# Interface mutations in a minibinder against a DUF7768 protein

A helical phenylalanine, with acidic residues on one side and leucines on the other, marks the binding site on the target, a DUF7768 domain-containing protein from Bacillota. Every structure and binding outcome reported for this 91-residue minibinder came from prediction, and none was measured.

Target sequence: MKLVYVCSPYKGDVEYNTSKAQGYCRFVCNQGDLPFAPHLHNTQFLDDSVKEEREDGKFLGLQMLSRSDELWAFGGKISEGMMTEIDAAKGLGIPIMFYSDRCERRGE

Starting binder sequence: LSKFARNVAQLLTRVLFFLAGNGLSFKDITLDQFLEALERQLAKMREEGKISDKGYERVLRFVRRMVEEAKRAGSTPKEAVIEMFDEALFQ

Modelled complex:
């Protein structure tokens, strides 16, 4: 059982992206692993519209990423926020797995 | 989060991005190289106005202490980062 950092879009259509992230987390569970999606978790108690709280969410996410076994990036199109998380995972030396928005494994 | 914790997290993020940009990770460096990267990035934060002189000195003392503790414990750079995050929350 791995701790999986779920990396997916948030900005833009937040309601749609949140719904997709919930589906990605369910997919991770169905693989027998533990999901953590920062924008599903942090928005429960941090206001993303407030700059300091948005930055706090990024820092908390980085702490969780450093403890994660893998990063799984969903959706195909890599947003600017997703690229930040992917670069951090590269520096941490943790594996990065790419999936489509239908949870189909992709290459880099 | 305290300003200190935010400064430590920003510093660690800068080091991670530096490593990734050079095709490296914590698996590829020693604790001494990690400290050198920390000090270099912290100096850049000060030059860019991202941290005060007092904040700079506080974070510098912190990271030097944490790396020294990691050396005594036989920790990897990744393990040291986890401890730095944990310790920064209680400063």
């Amino acid at each position: 059982m791995k701790l999986v950092y779920v990396c997916s879009p948030y900005k833009g259509d937040v309601e749609y992206n949140t719904s997709k992230a919930q589906g990605y987390c369910r997919f991770v569970c169905n693989q027998g692993d533990l999901p953590f999606a920062p924008h599903l978790h942090n928005t429960q108690f941090l206001d993303d519209s407030v700059k300091e709280e948005r930055e706090d969410g990024k820092f908390l996410g980085l702490q969780m990423l450093s403890r994660s076994d893998e990063l799984w990036a969903f959706g195909g199109k890599i947003s600017e926020g997703m690229m930040t998380e992917i670069d951090a995972a590269k520096g941490l030396g943790i594996p990065i797995m790419f999936y489509s928005d239908r949870c189909e494994r992709r290459g880099e | 989060l305290s300003k200190f914790a935010r400064n430590v997290a920003q510093l660690l993020t800068r080091v991670l991005f530096f490593l990734a940009g050079n095709g490296l990770s914590f698996k590829d460096i020693t604790l001494d190289q990690f400290l050198e990267a920390l000090e270099r990035q912290l100096a850049k934060m000060r030059e860019e106005g991202k941290i005060s002189d007092k904040g700079y000195e506080r974070v510098l003392r912190f990271v030097r202490r944490m790396v020294e503790e990691a050396k005594r414990a036989g920790s990897t750079p990744k393990e040291a980062v986890i401890e730095m995050f944990d310790e920064a929350l209680f400063q």

That phenylalanine, target Phe59, lay against binder Leu1, Arg6 and Ala9. The binder's first helix also met the target helix spanning Thr84 to Leu92, the following loop ran along target Gly91 and Gly93, and its fourth helix faced the target stretch from Leu62 to Arg67. Each design was built on and compared with the best so far, called the working design.

## Phe26Tyr

All told, the Phe26Tyr design was predicted to bind more weakly and was dropped. Binder Phe26, in the loop, had rested on target Leu92 and shared a backbone hydrogen bond with Gly91. The added hydroxyl may have suited this nonpolar spot poorly, but no reliable pose was obtained.

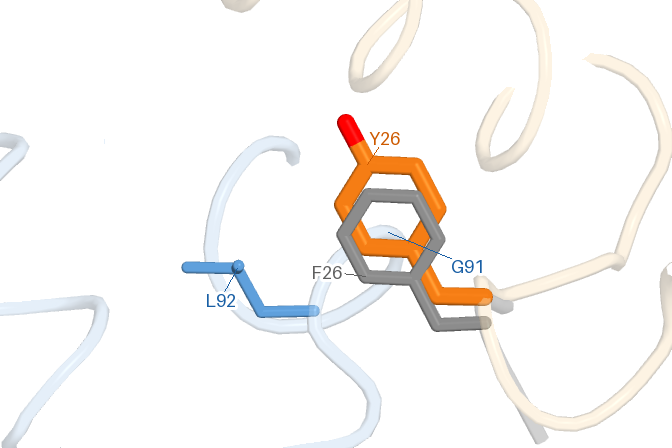
Phe26Tyr, with the old side chain gray, the new one orange, and target Gly91 and Leu92 blue. In every panel, a dashed line is a polar contact in that particular model; the description keeps to bonds found in a majority of the models.

## Arg6Leu/Phe17Ser

The computed change in binding for Arg6Leu/Phe17Ser was negligible, and the pair was not kept. In the first helix, binder position 6 traded salt bridges to target Glu52 and Asp56, and packing on Phe59, for contact with Glu55. Binder Ser17 only grazed target Asp87, whereas phenylalanine had covered Thr84, Asp87 and Ala88. Either these contacts mattered little or the mutations offset each other.

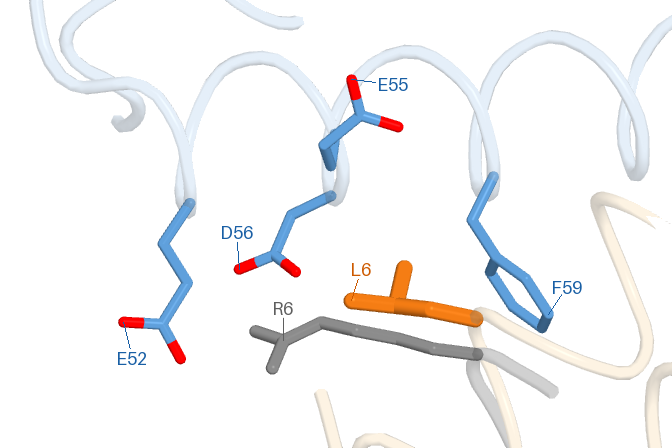
Arg6Leu with target Glu52, Glu55, Asp56 and Phe59.

## Leu1Met/Leu24Lys

For Leu1Met/Leu24Lys, the predicted call was no real difference, so the working design stood. At the binder's N-terminus, methionine met target Asp56 and Phe59 as leucine had. Binder loop position 24 merely brushed target Lys90 and Gly91 with either side chain.

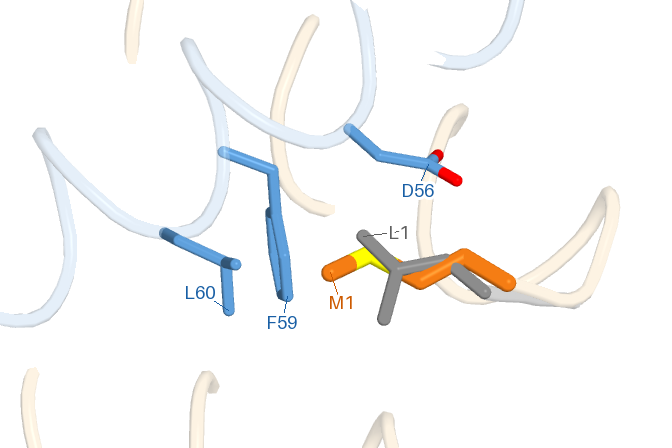
Leu1Met with target Asp56, Phe59 and Leu60.

## Gln10Arg/Phe85Tyr

The binder was changed by Gln10Arg/Phe85Tyr, with essentially no net effect on modelled binding, and neither mutation was retained. Binder position 10, in the first helix, lost a marginal contact with target Phe59. In the binder's fourth helix, Tyr85 stayed against target Leu62 and Gln63 and also reached Ser66.

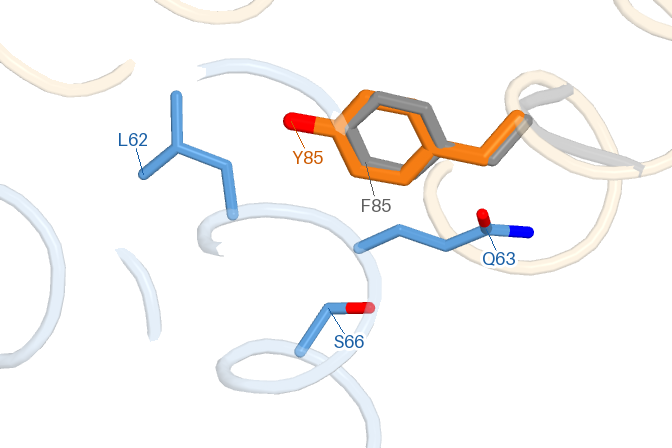
Phe85Tyr with target Leu62, Gln63 and Ser66.

## Ser25Tyr

Against the working design, Ser25Tyr likely lost on predicted binding and was set aside. Binder Ser25, in the loop, had sat against target Gly91. The variant could not be placed with confidence, so crowding by the larger ring remained only a possible cause.

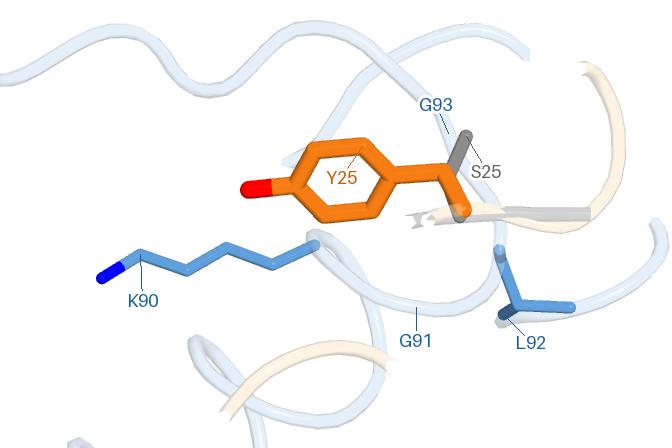
Ser25Tyr laid onto the earlier design's pose, with target Lys90, Gly91, Leu92 and Gly93.

## Leu1Ala/Phe26Tyr

For Leu1Ala/Phe26Tyr, the computed verdict was unfavorable, and the starting sequence remained the working design. Alanine shortened a side chain that had touched target Asp56 and Phe59, and no dependable pose emerged. Phe26Tyr had behaved similarly alone, so the alanine's effect was unresolved.

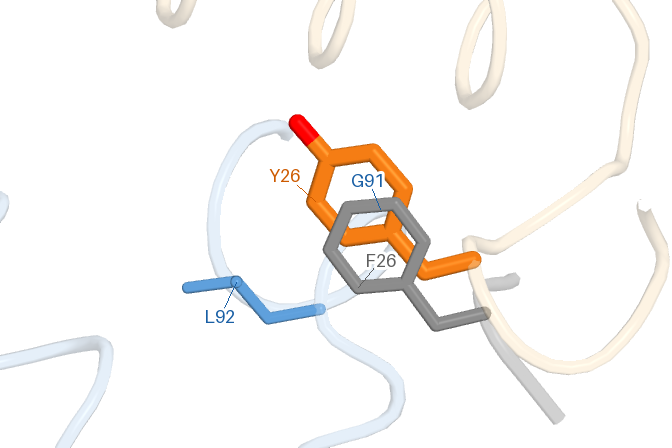
Phe26Tyr with target Gly91 and Leu92.

## Phe85Leu

Overall, the Phe85Leu variant was predicted to bind far more strongly and became the working design. Binder Leu85 preserved the packing on target Leu62 and Gln63 and added Phe59. A branched aliphatic side chain apparently fitted this hydrophobic patch better than the rings of phenylalanine or tyrosine.

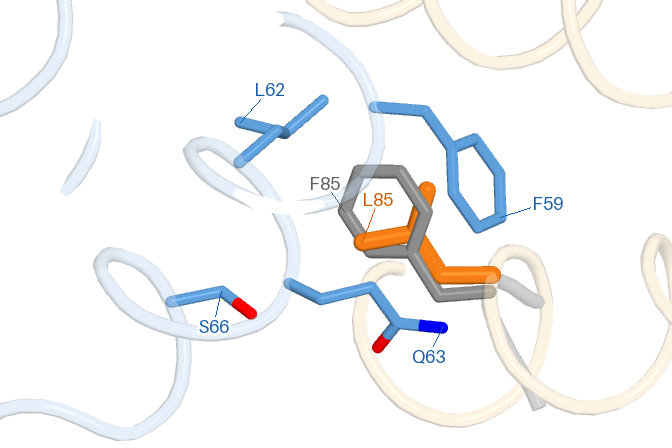
Phe85Leu with target Phe59, Leu62, Gln63 and Ser66.

## Leu1Arg

The modelled change in binding for Leu1Arg was a decrease, so leucine stayed. Binder Leu1 had leaned on target Asp56 and Phe59, whereas arginine found no lasting partner despite the acidic surface. This suggested that nonpolar packing mattered more here than complementary charge.

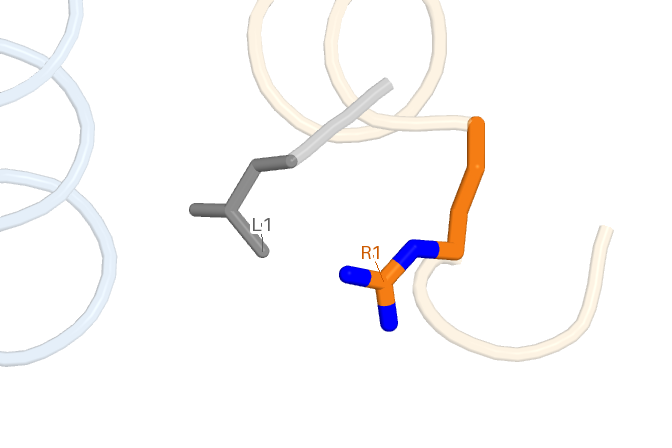
Leu1Arg, with the old binder laid onto the new pose and no target residue near enough to draw.

## Arg6His

For Arg6His, the predicted call was far better, and the mutation was carried forward. Binder Arg6 had touched target Glu52 and Glu55 and formed a salt bridge with Asp56; histidine kept Glu55 and hydrogen-bonded to Asp56. Binder Leu1 also gained a backbone hydrogen bond to target Asp56, and binder Leu12 reached target Leu62. The compact polar ring may have let the helix settle closer while supplying a bond that leucine could not.

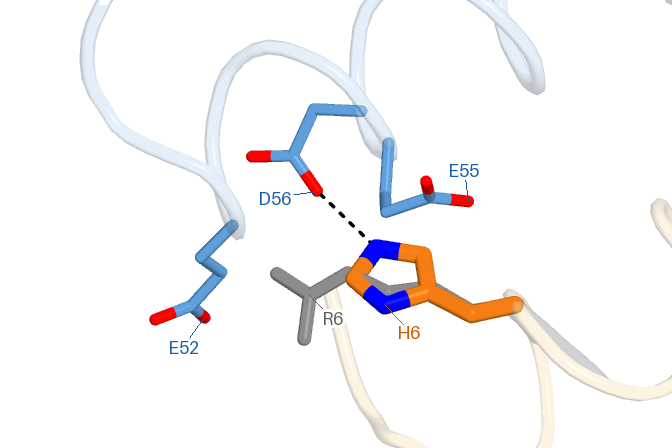
Arg6His with target Glu52, Glu55 and Asp56.

## Leu16Thr/Ala20Tyr

The first helix was changed by Leu16Thr/Ala20Tyr, and a large predicted impairment followed, ruling out the pair. Binder Leu16 had nestled against target Ala88, Gly91 and Leu92, and binder Ala20 against target Asp87. Lost hydrophobic packing or added bulk could have been responsible, but the new pose was too uncertain to interpret.

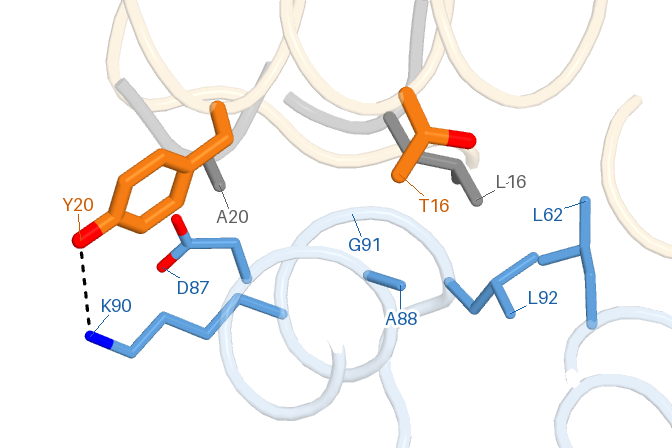
Leu16Thr/Ala20Tyr with target Leu62, Asp87, Ala88, Lys90, Gly91 and Leu92.

## Phe17Val

Against the working design, Phe17Val likely won on predicted binding and was adopted. Binder Val17 held target Asp87 but gave up Thr84 and Ala88, while binder Ala20 gained target Lys90. Removing the ring may have eased the helices together, consistent with the earlier tolerance of serine here.

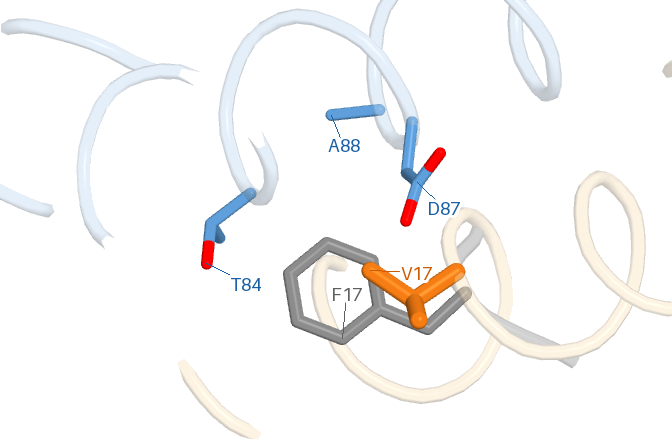
Phe17Val with target Thr84, Asp87 and Ala88.

## Ser25Thr

The computed verdict on Ser25Thr was unfavorable, and serine was retained. Contact from binder position 25 shifted from target Gly91 to Gly93, and binder Lys27 lost both its packing on that residue and its hydrogen bond to the Gly93 backbone. Even an added methyl group seemed to disturb the loop.

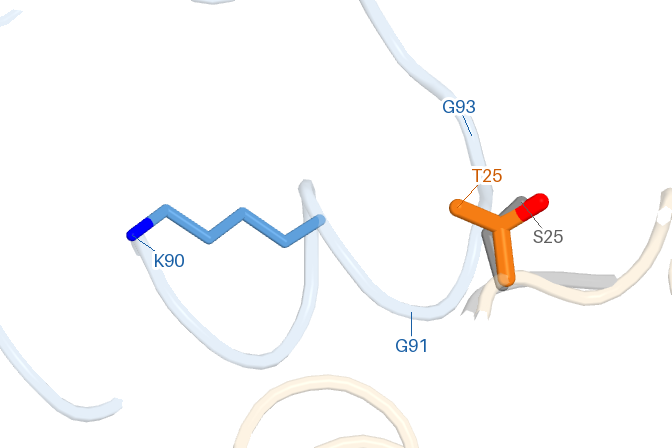
Ser25Thr with target Lys90, Gly91 and Gly93.

## Leu1Phe/Phe26Leu

On balance, the Leu1Phe/Phe26Leu variant was expected to bind more strongly and became the working design. Binder Phe1 kept the contacts with target Asp56 and Phe59 and extended to Leu60, while binder Leu26 preserved those with target Gly91 and Leu92. Binder Leu12 and Ile82 lost touch with target Leu62 and Arg67, respectively. Broader nonpolar coverage at the N-terminus was a plausible cause, but neither mutation was tested alone.

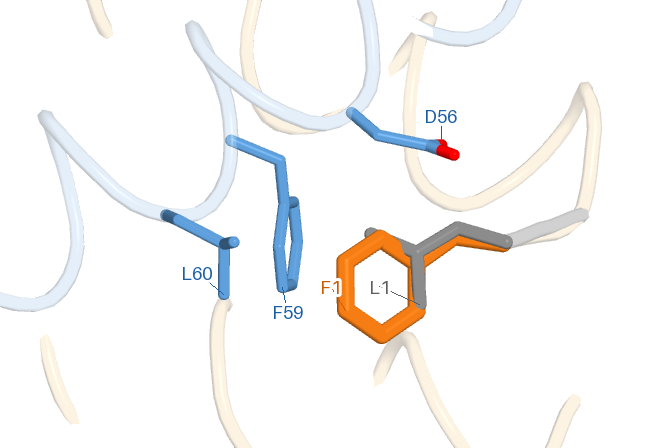
Leu1Phe with target Asp56, Phe59 and Leu60.

## Leu16Phe/Leu85Asp

The predicted change in binding for Leu16Phe/Leu85Asp was a large decrease, and both mutations were discarded. Binder Phe16 added target Leu62 to the existing contacts. Binder Asp85 hydrogen-bonded to target Gln63 and Ser66 but abandoned Phe59 and Leu62. Binder Asp86 also lost its bond to target Gln63, and binder His6 its packing on target Asp56. Placing a charge on the hydrophobic patch may have been costly, although its effect was not isolated.

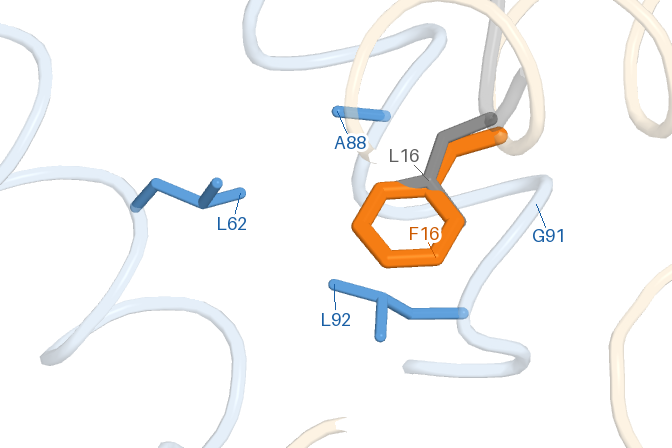
Leu16Phe with target Leu62, Ala88, Gly91 and Leu92.

## Ser25His/Leu85Asn

For Ser25His/Leu85Asn, the modelled call was far worse, leaving the working design unchanged. Binder His25 touched target Gly91 and Gly93, but binder Lys27 again lost its hold on the latter. Binder Asn85 left target Phe59 and Leu62 and made a backbone hydrogen bond to Gln63, whose bond to binder Asp86 disappeared. Either disruption could have outweighed the return of binder Leu12 to target Leu62.

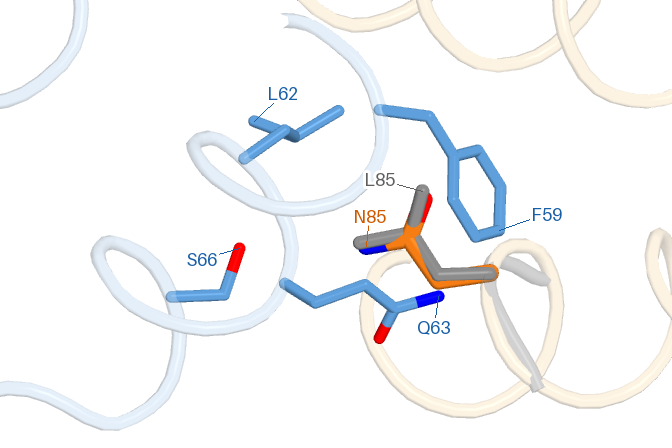
Leu85Asn with target Phe59, Leu62, Gln63 and Ser66.

## Leu16Tyr

Changing the binder by Leu16Tyr impaired predicted binding, and leucine was kept. Binder Tyr16 left target Gly91, reached Leu62 and hydrogen-bonded to Ser66. Binder Leu85 gained a backbone bond to target Gln63 but lost Phe59 and Leu62. Binder Ile82 regained target Arg67, while binder Asp86 lost its bond to target Gln63. The tyrosine appeared to gain its contacts at the expense of the fourth helix's hydrophobic packing.

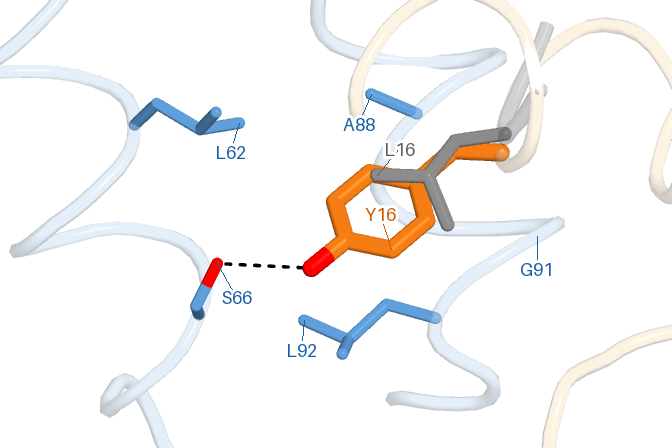
Leu16Tyr with target Leu62, Ser66, Ala88, Gly91 and Leu92.

## Leu1Phe/Arg6His/Phe17Val/Phe26Leu/Phe85Leu

The best design combined these mutations, had a confidently modelled interface and was predicted to bind far better than the start.

Final binder sequence: FSKFAHNVAQLLTRVLVFLAGNGLSLKDITLDQFLEALERQLAKMREEGKISDKGYERVLRFVRRMVEEAKRAGSTPKEAVIEMLDEALFQ

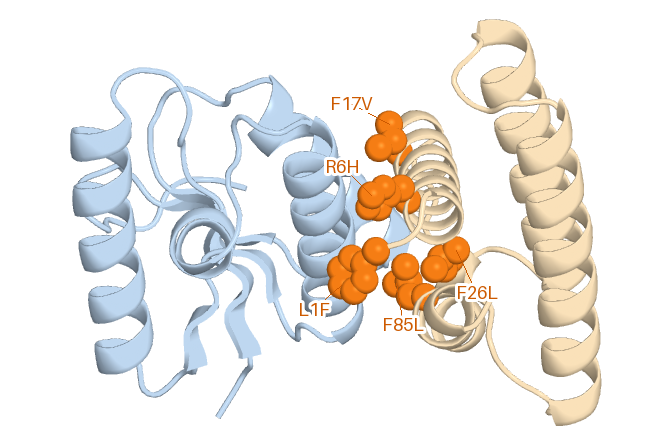
The final complex, with the target pale blue, the binder pale orange and the side chains that differ from the start as orange spheres.

The predictions favored nonpolar cover for target Phe59, Leu60 and Leu62, supplied by leucine at binder position 85 and a large hydrophobic residue at position 1, where phenylalanine did best when paired with binder Leu26. They preferred histidine at binder position 6, bonded to target Asp56. Against target Asp87 to Leu92, they favored binder Leu16 and a compact Val17, alongside the unchanged Ala20. Binder Ser25, Leu26 and Lys27 held the loop along target Gly91 to Gly93, and binder Asp86, never varied, paired with target Gln63 and Arg67.

On the binder, the predictions argued against arginine at position 1, tyrosine at 16 or 26, and enlargement of Ser25. Polar residues at 85 and the Leu16Thr/Ala20Tyr combination were also best avoided, although that evidence came only from paired mutations.